Target, a putative Fis-like DNA-binding protein from Gammaproteobacteria: MNAKVTPIIAGDTSGSEATRLKQCVREELDNYFATLDGEQPCDLHKLVMCEVEEALIRYLMEYCQENQSRVAAYLGLNRGTLRKRLMDYSISAS

Starting antibody Fv, with heavy (HC) and light (LC) chains each numbered sequentially: VH: EVQLVESGGGLVQPGGSLRLSCAASGFIFNRYKIHWVRQAPGKGLEWVASILLRIDSTYYADSVKGRFTISADTSKNTAYLQMNSLRAEDTAVYYCARSPFRFFNPFSYGFDYWGQGTLVTVSS VL: DIQMTQSPSSLSASVGDRVTITCRASQSRSNRLAWYQQKPGKAPKLLIYSTSKLQSGVPSRFSGSRSGTDFTLTISSLQPEDFATYYCQQFRFKSTTFGQGTKVEIK

All structures and binding outcomes here are computed, not measured.

## Candidate 1

Q: HC Phe101 rests against target Leu47, and HC Phe104 against target Glu28. What does HC F101I + F104L do?

A: Computed binding holds level, so the starting design remains the baseline. HC Ile101 has no stable contact, while HC Leu104 reaches target Glu28, Leu29, Tyr32, Leu44, Leu47 and Val48. HC Phe103 loses target Tyr32 and Leu47, so packing may simply be redistributed.

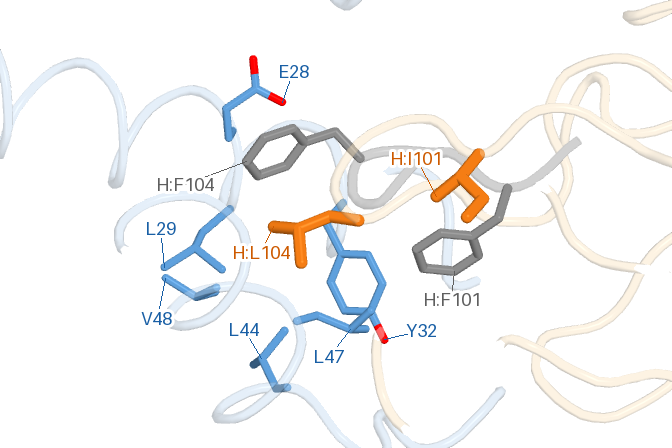
HC F101I + F104L near target Glu28, Tyr32 and Leu47, with old side chains gray, new ones orange and target residues blue. Here and below, any dashes link polar atoms that lie close in one sampled model; the text goes by what most predictions agree on, which may be fewer bonds.

## Candidate 2

Q: HC Arg54 forms salt bridges with target Glu51 and Glu54 and hydrogen-bonds to the target Cys50 backbone. How does HC R54W fare?

A: Computed binding goes down, and no reliable pose emerges. A bulky, uncharged ring probably suits this acidic patch poorly.

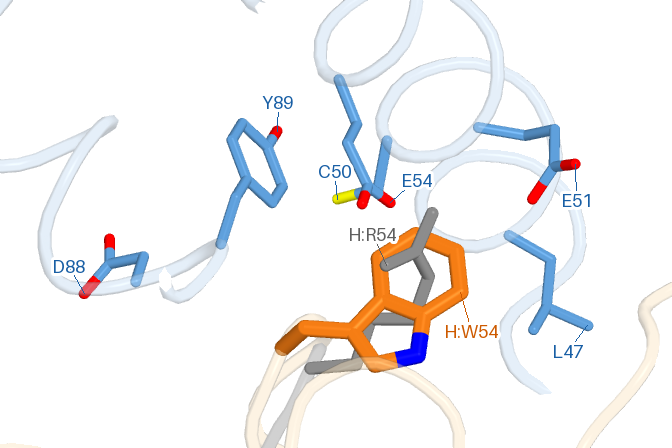
HC R54W beside target Cys50, Glu51 and Glu54.

## Candidate 3

Q: HC Ile55 nestles against target Asp43, Lys46 and Leu47, while LC Arg92 grazes target Glu39. What follows from HC I55F + LC R92G?

A: The predicted effect is strongly negative, and the pose is uncertain. Crowding at HC 55 or a looser LC loop could be responsible.

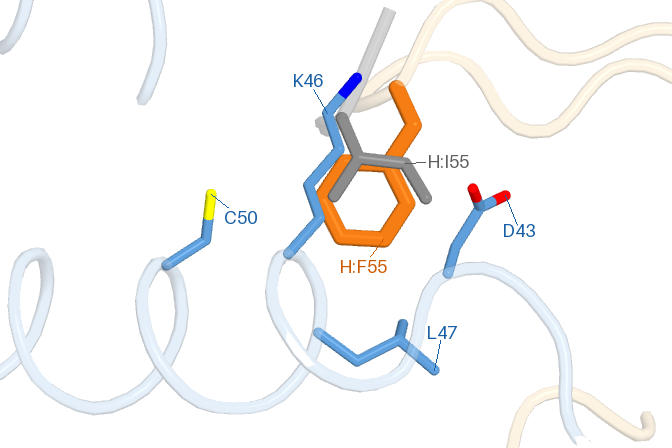
HC I55F near target Asp43, Lys46 and Leu47.

## Candidate 4

Q: HC Arg54 pairs with target Glu51 and Glu54, and HC Phe104 touches target Glu28. What about HC R54Y + F104L?

A: Predicted binding is about the same. HC Tyr54 keeps the hydrogen bond to the target Cys50 backbone, makes one to target Glu54 and lies against target Tyr89. These may offset the lost salt bridges, though HC Leu104 could also compensate by meeting target Glu28, Tyr32 and Leu47.

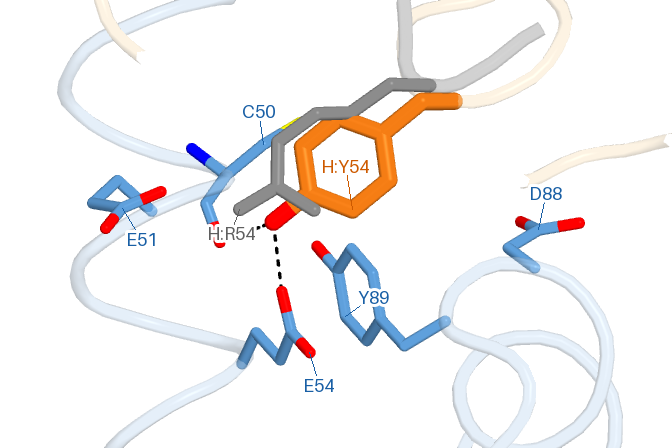
HC R54Y beside target Cys50, Glu54 and Tyr89.

## Candidate 5

Q: LC Arg92 only brushes target Glu39. Does LC R92K matter?

A: The calculation shows little difference. LC Lys92 settles against target Glu39, and the retained positive charge probably serves the same role.

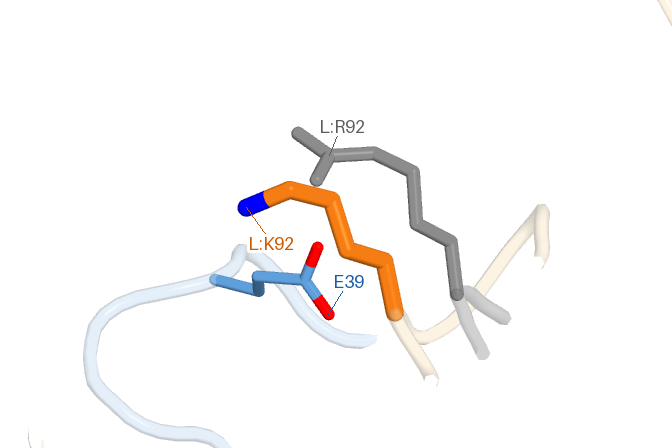
LC R92K next to target Glu39.

## Candidate 6

Q: LC Arg29 skims target Asp37 and Glu39, and the LC Ser30 backbone hydrogen-bonds to that aspartate. What does LC R29H + S30R do?

A: The predicted effect is neutral. Both new residues only graze target Asp37, while HC Asn30 gains a hydrogen bond to target Ser90. Shifting the positive charge along the loop seems to add little.

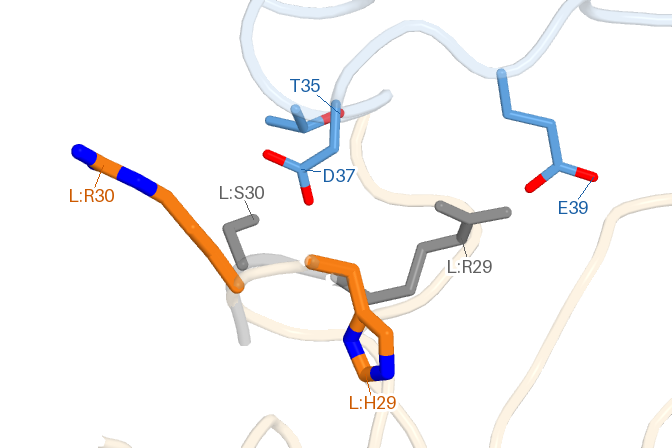
LC R29H + S30R near target Asp37 and Glu39.

## Candidate 7

Q: HC Ile55 contacts target Asp43, Lys46 and Leu47; HC Phe103 sits among target Tyr32, Leu44, Leu47, Val48 and Glu51. How does HC I55W + F103Y fare?

A: It is disfavored by the calculation and cannot be placed confidently. Tryptophan may be too large, or the tyrosine hydroxyl may suit the mostly nonpolar patch poorly.

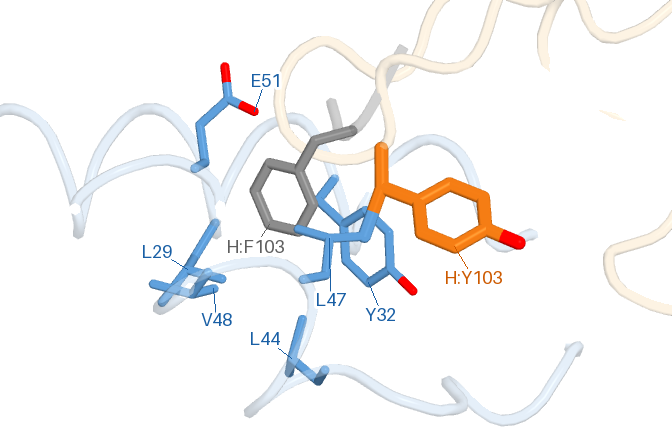
HC F103Y among target Tyr32, Leu44, Leu47 and Val48.

## Candidate 8

Q: HC Arg54 bridges to target Glu51 and Glu54, and HC Ile55 leans on target Lys46 and Leu47. What happens with HC R54K + I55P?

A: Computed binding drops sharply, leaving no dependable pose. The charge is kept, so proline's backbone constraint or lysine's shorter reach may be the cause.

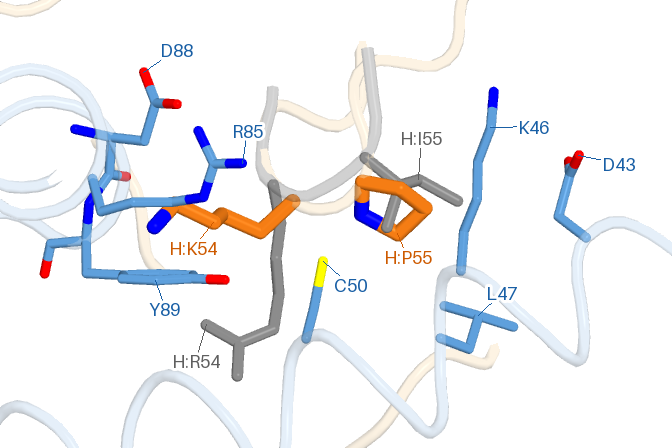
HC R54K + I55P, laid onto the baseline pose, near target Lys46, Leu47 and Cys50.

## Candidate 9

Q: LC Ser28 has no lasting contact. LC Phe93 covers target Tyr32, Leu36, Glu39, Gln40 and Pro41, and its backbone hydrogen-bonds to that glutamate. What does LC S28K + F93S do?

A: Computed binding hardly moves. LC Ser93 keeps the backbone bond and adds a side-chain hydrogen bond to target Glu39, perhaps balancing the lost ring packing. LC Lys28 scarcely reaches target Asp37.

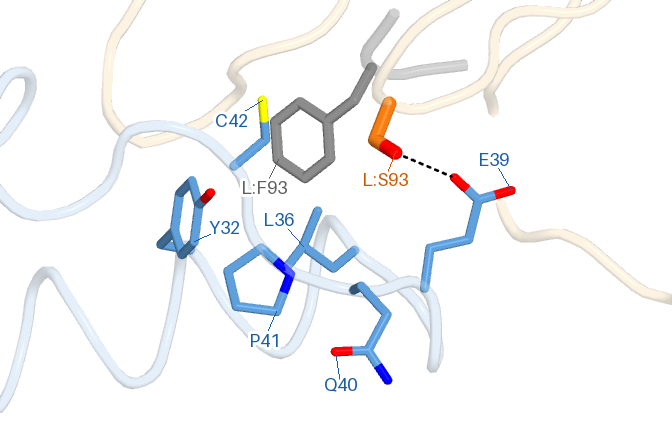
LC F93S near target Tyr32, Leu36 and Glu39.

## Candidate 10

Q: HC Arg54 engages target Glu51 and Glu54, and HC Pro106 lies against target Tyr32. What follows from HC R54L + P106L?

A: The pair is predicted to weaken binding, with the pose unresolved. Leucine cannot replace arginine's polar bonds, and removing proline may also loosen its loop.

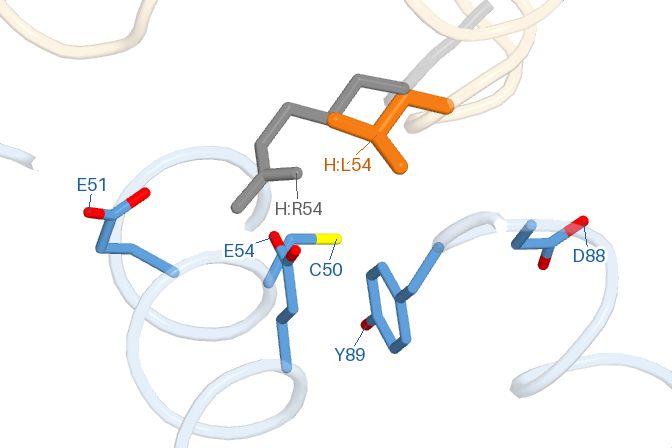
HC R54L beside target Cys50, Glu51 and Glu54.

## Candidate 11

Q: HC Ile28 lightly touches target Ser90, and HC Ser57 hydrogen-bonds to target Asp43. How does HC I28L + S57W fare?

A: The predicted effect is negative, and the new contacts are uncertain. Replacing a small hydrogen-bond donor with a large ring is a plausible cause, though neither edit is tested alone.

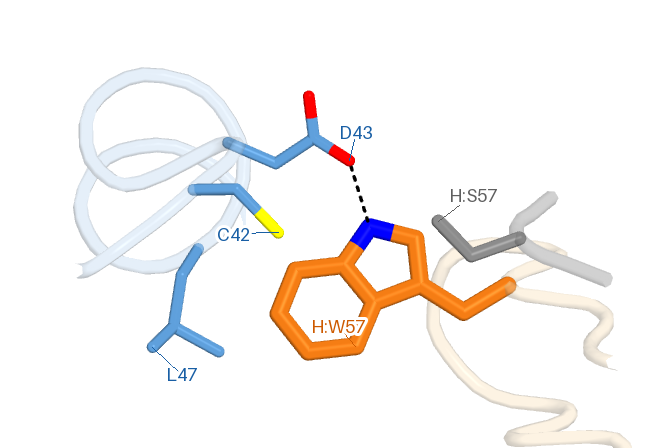
HC S57W near target Cys42, Asp43 and Leu47.

## Candidate 12

Q: HC Arg54 bonds to target Cys50, Glu51 and Glu54, whereas HC Phe107 has no consistent partner. What about HC R54F + F107P?

A: The calculation disfavors it and finds no trustworthy pose. Phenylalanine lacks the hydrogen-bonding hydroxyl of candidate 4's tyrosine, which may matter, but the new proline could also distort its loop.

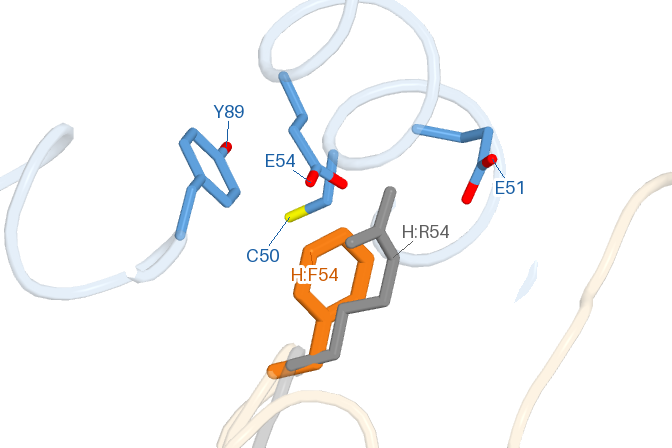
HC R54F beside target Glu51, Glu54 and Tyr89.

## Candidate 13

Q: LC Arg32 forms a salt bridge with target Glu39. What does LC R32Y do?

A: Predicted binding is essentially unchanged. LC Tyr32 rests on target Thr35, which may make up for the missing bridge.

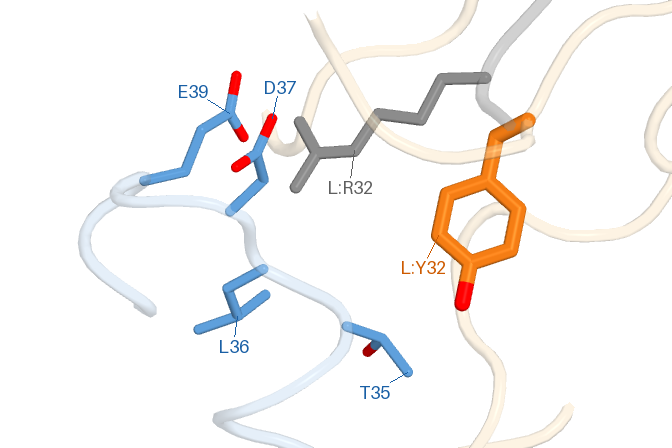
LC R32Y near target Thr35 and Glu39.

## Candidate 14

Q: The LC Ser30 backbone bonds to target Asp37, and LC Phe93 spans target Tyr32, Leu36 and Glu39 through Pro41. What happens with LC S30K + F93S?

A: Computed binding goes up, and this becomes the baseline. LC Lys30 keeps the backbone bond, while LC Ser93 hydrogen-bonds to target Glu39 and the target Gln40 backbone. Elsewhere, HC Asn30, Tyr59 and Phe104 gain contacts with target Ser90, Cys42 and Thr35, respectively. Candidate 9 shares the serine and those HC gains without improving, so the difference may lie in the Gln40 bond or in this lysine's placement near the target's acidic loop.

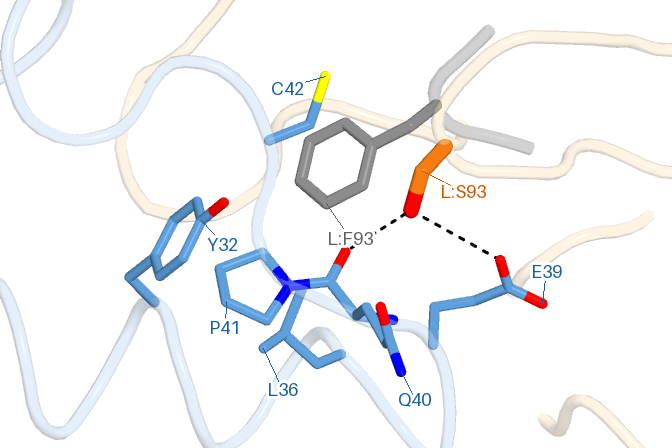
LC F93S near target Glu39, Gln40 and Pro41.

## Candidate 15

Q: HC Tyr59 now touches target Cys42 and hydrogen-bonds to target Asp43. HC Phe104 meets target Asn31 and bonds through its backbone to target Thr35. How does HC Y59F + F104L fare?

A: It is favored by the calculation, and both edits join the baseline. HC Phe59 keeps target Cys42 but loses the hydrogen bond. HC Leu104 lies against target Glu28 and Tyr32, and HC Phe107 gains target Thr35, although HC Phe103 gives up target Tyr32 and Leu44. The loop may fit better overall, but HC F104L also appears in two neutral candidates, so neither edit can take sole credit.

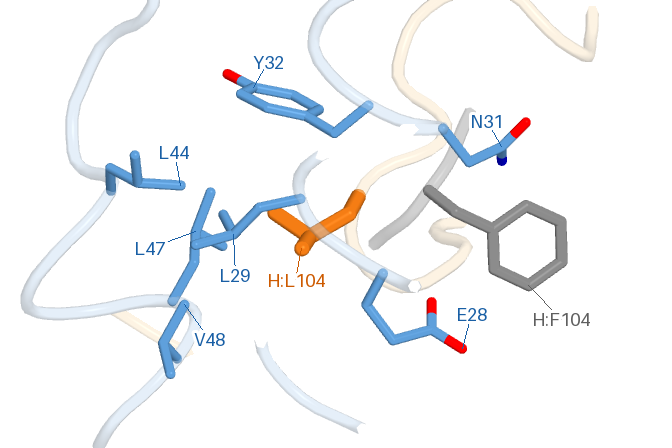
HC F104L near target Glu28, Asn31 and Tyr32.

## Candidate 16

Q: HC Ser57 hydrogen-bonds to target Asp43, and LC Arg92 now forms a salt bridge with target Glu39. What follows from HC S57G + LC R92N?

A: Computed binding falls, so the baseline stands. Each new residue makes only glancing contact with the former partner, suggesting that one or both polar links matter.

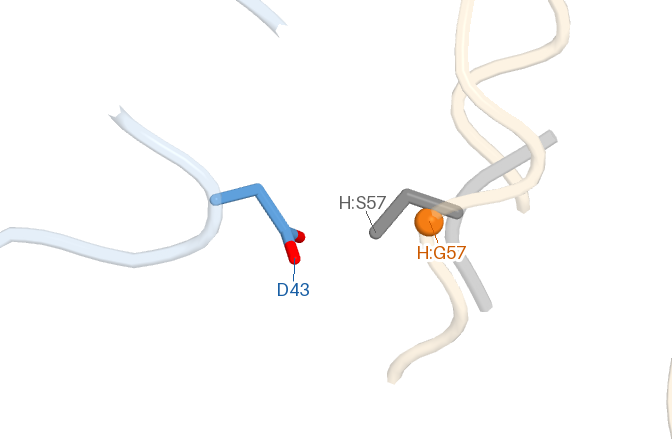
HC S57G next to target Asp43.

## Candidate 17

Q: HC Asn105 just brushes target Thr35. What does HC N105K do?

A: The edit is predicted to strengthen binding and is kept. HC Lys105 has no persistent target contact, and LC Ser93 loses its side-chain bond to target Glu39, so contacts do not explain the gain. Longer-range attraction to the acidic surface is one possibility.

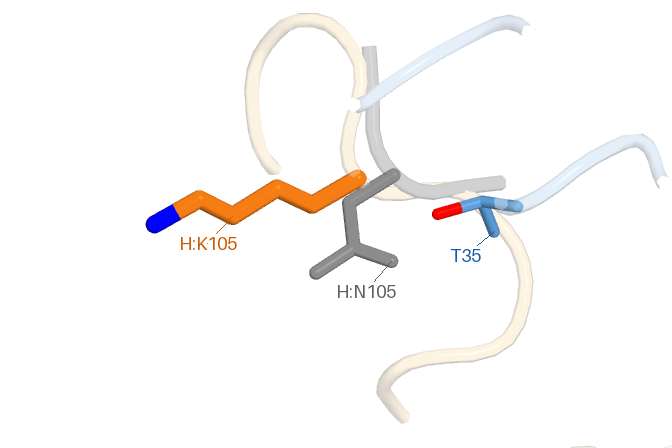
HC N105K near target Thr35.

## What the predictions favor

Candidate 17 is the best overall, with far better computed binding than the start. It carries HC Y59F + F104L + N105K and LC S30K + F93S: VH: EVQLVESGGGLVQPGGSLRLSCAASGFIFNRYKIHWVRQAPGKGLEWVASILLRIDSTFYADSVKGRFTISADTSKNTAYLQMNSLRAEDTAVYYCARSPFRFLKPFSYGFDYWGQGTLVTVSS VL: DIQMTQSPSSLSASVGDRVTITCRASQSRKNRLAWYQQKPGKAPKLLIYSTSKLQSGVPSRFSGSRSGTDFTLTISSLQPEDFATYYCQQFRSKSTTFGQGTKVEIK

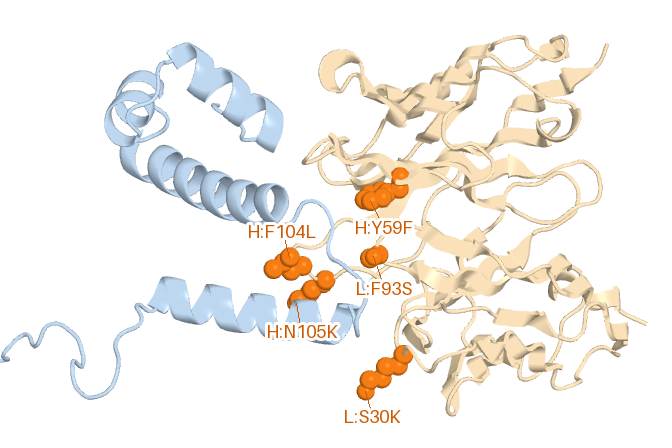
The final complex, with the target pale blue, the binder pale orange and side chains that differ from the start as orange spheres.

Against the target's helices, the predictions favor polar bonds around a nonpolar center. HC 54 suits a long hydrogen-bond donor: arginine pairs with target Glu51 and Glu54, and tyrosine is tolerated alongside HC F104L. HC Ile55, Phe101 and Phe103 cover target Leu47, HC Leu104 and Pro106 meet target Tyr32, and the small HC Ser57 bonds to target Asp43.

Along the target's acidic loop, the favored design offers positive and polar side chains, including LC Arg29, Lys30, Arg32 and Ser93, with the HC Phe59 ring against target Cys42. Lysine at HC 105 is favored even without a direct partner.

The calculations argue against tryptophan at HC 54. Less certainly, because the edits come in pairs, they also discourage leucine or phenylalanine there, aromatics or proline at HC 55, tryptophan or glycine at HC 57, and losing the positive charge at LC 92.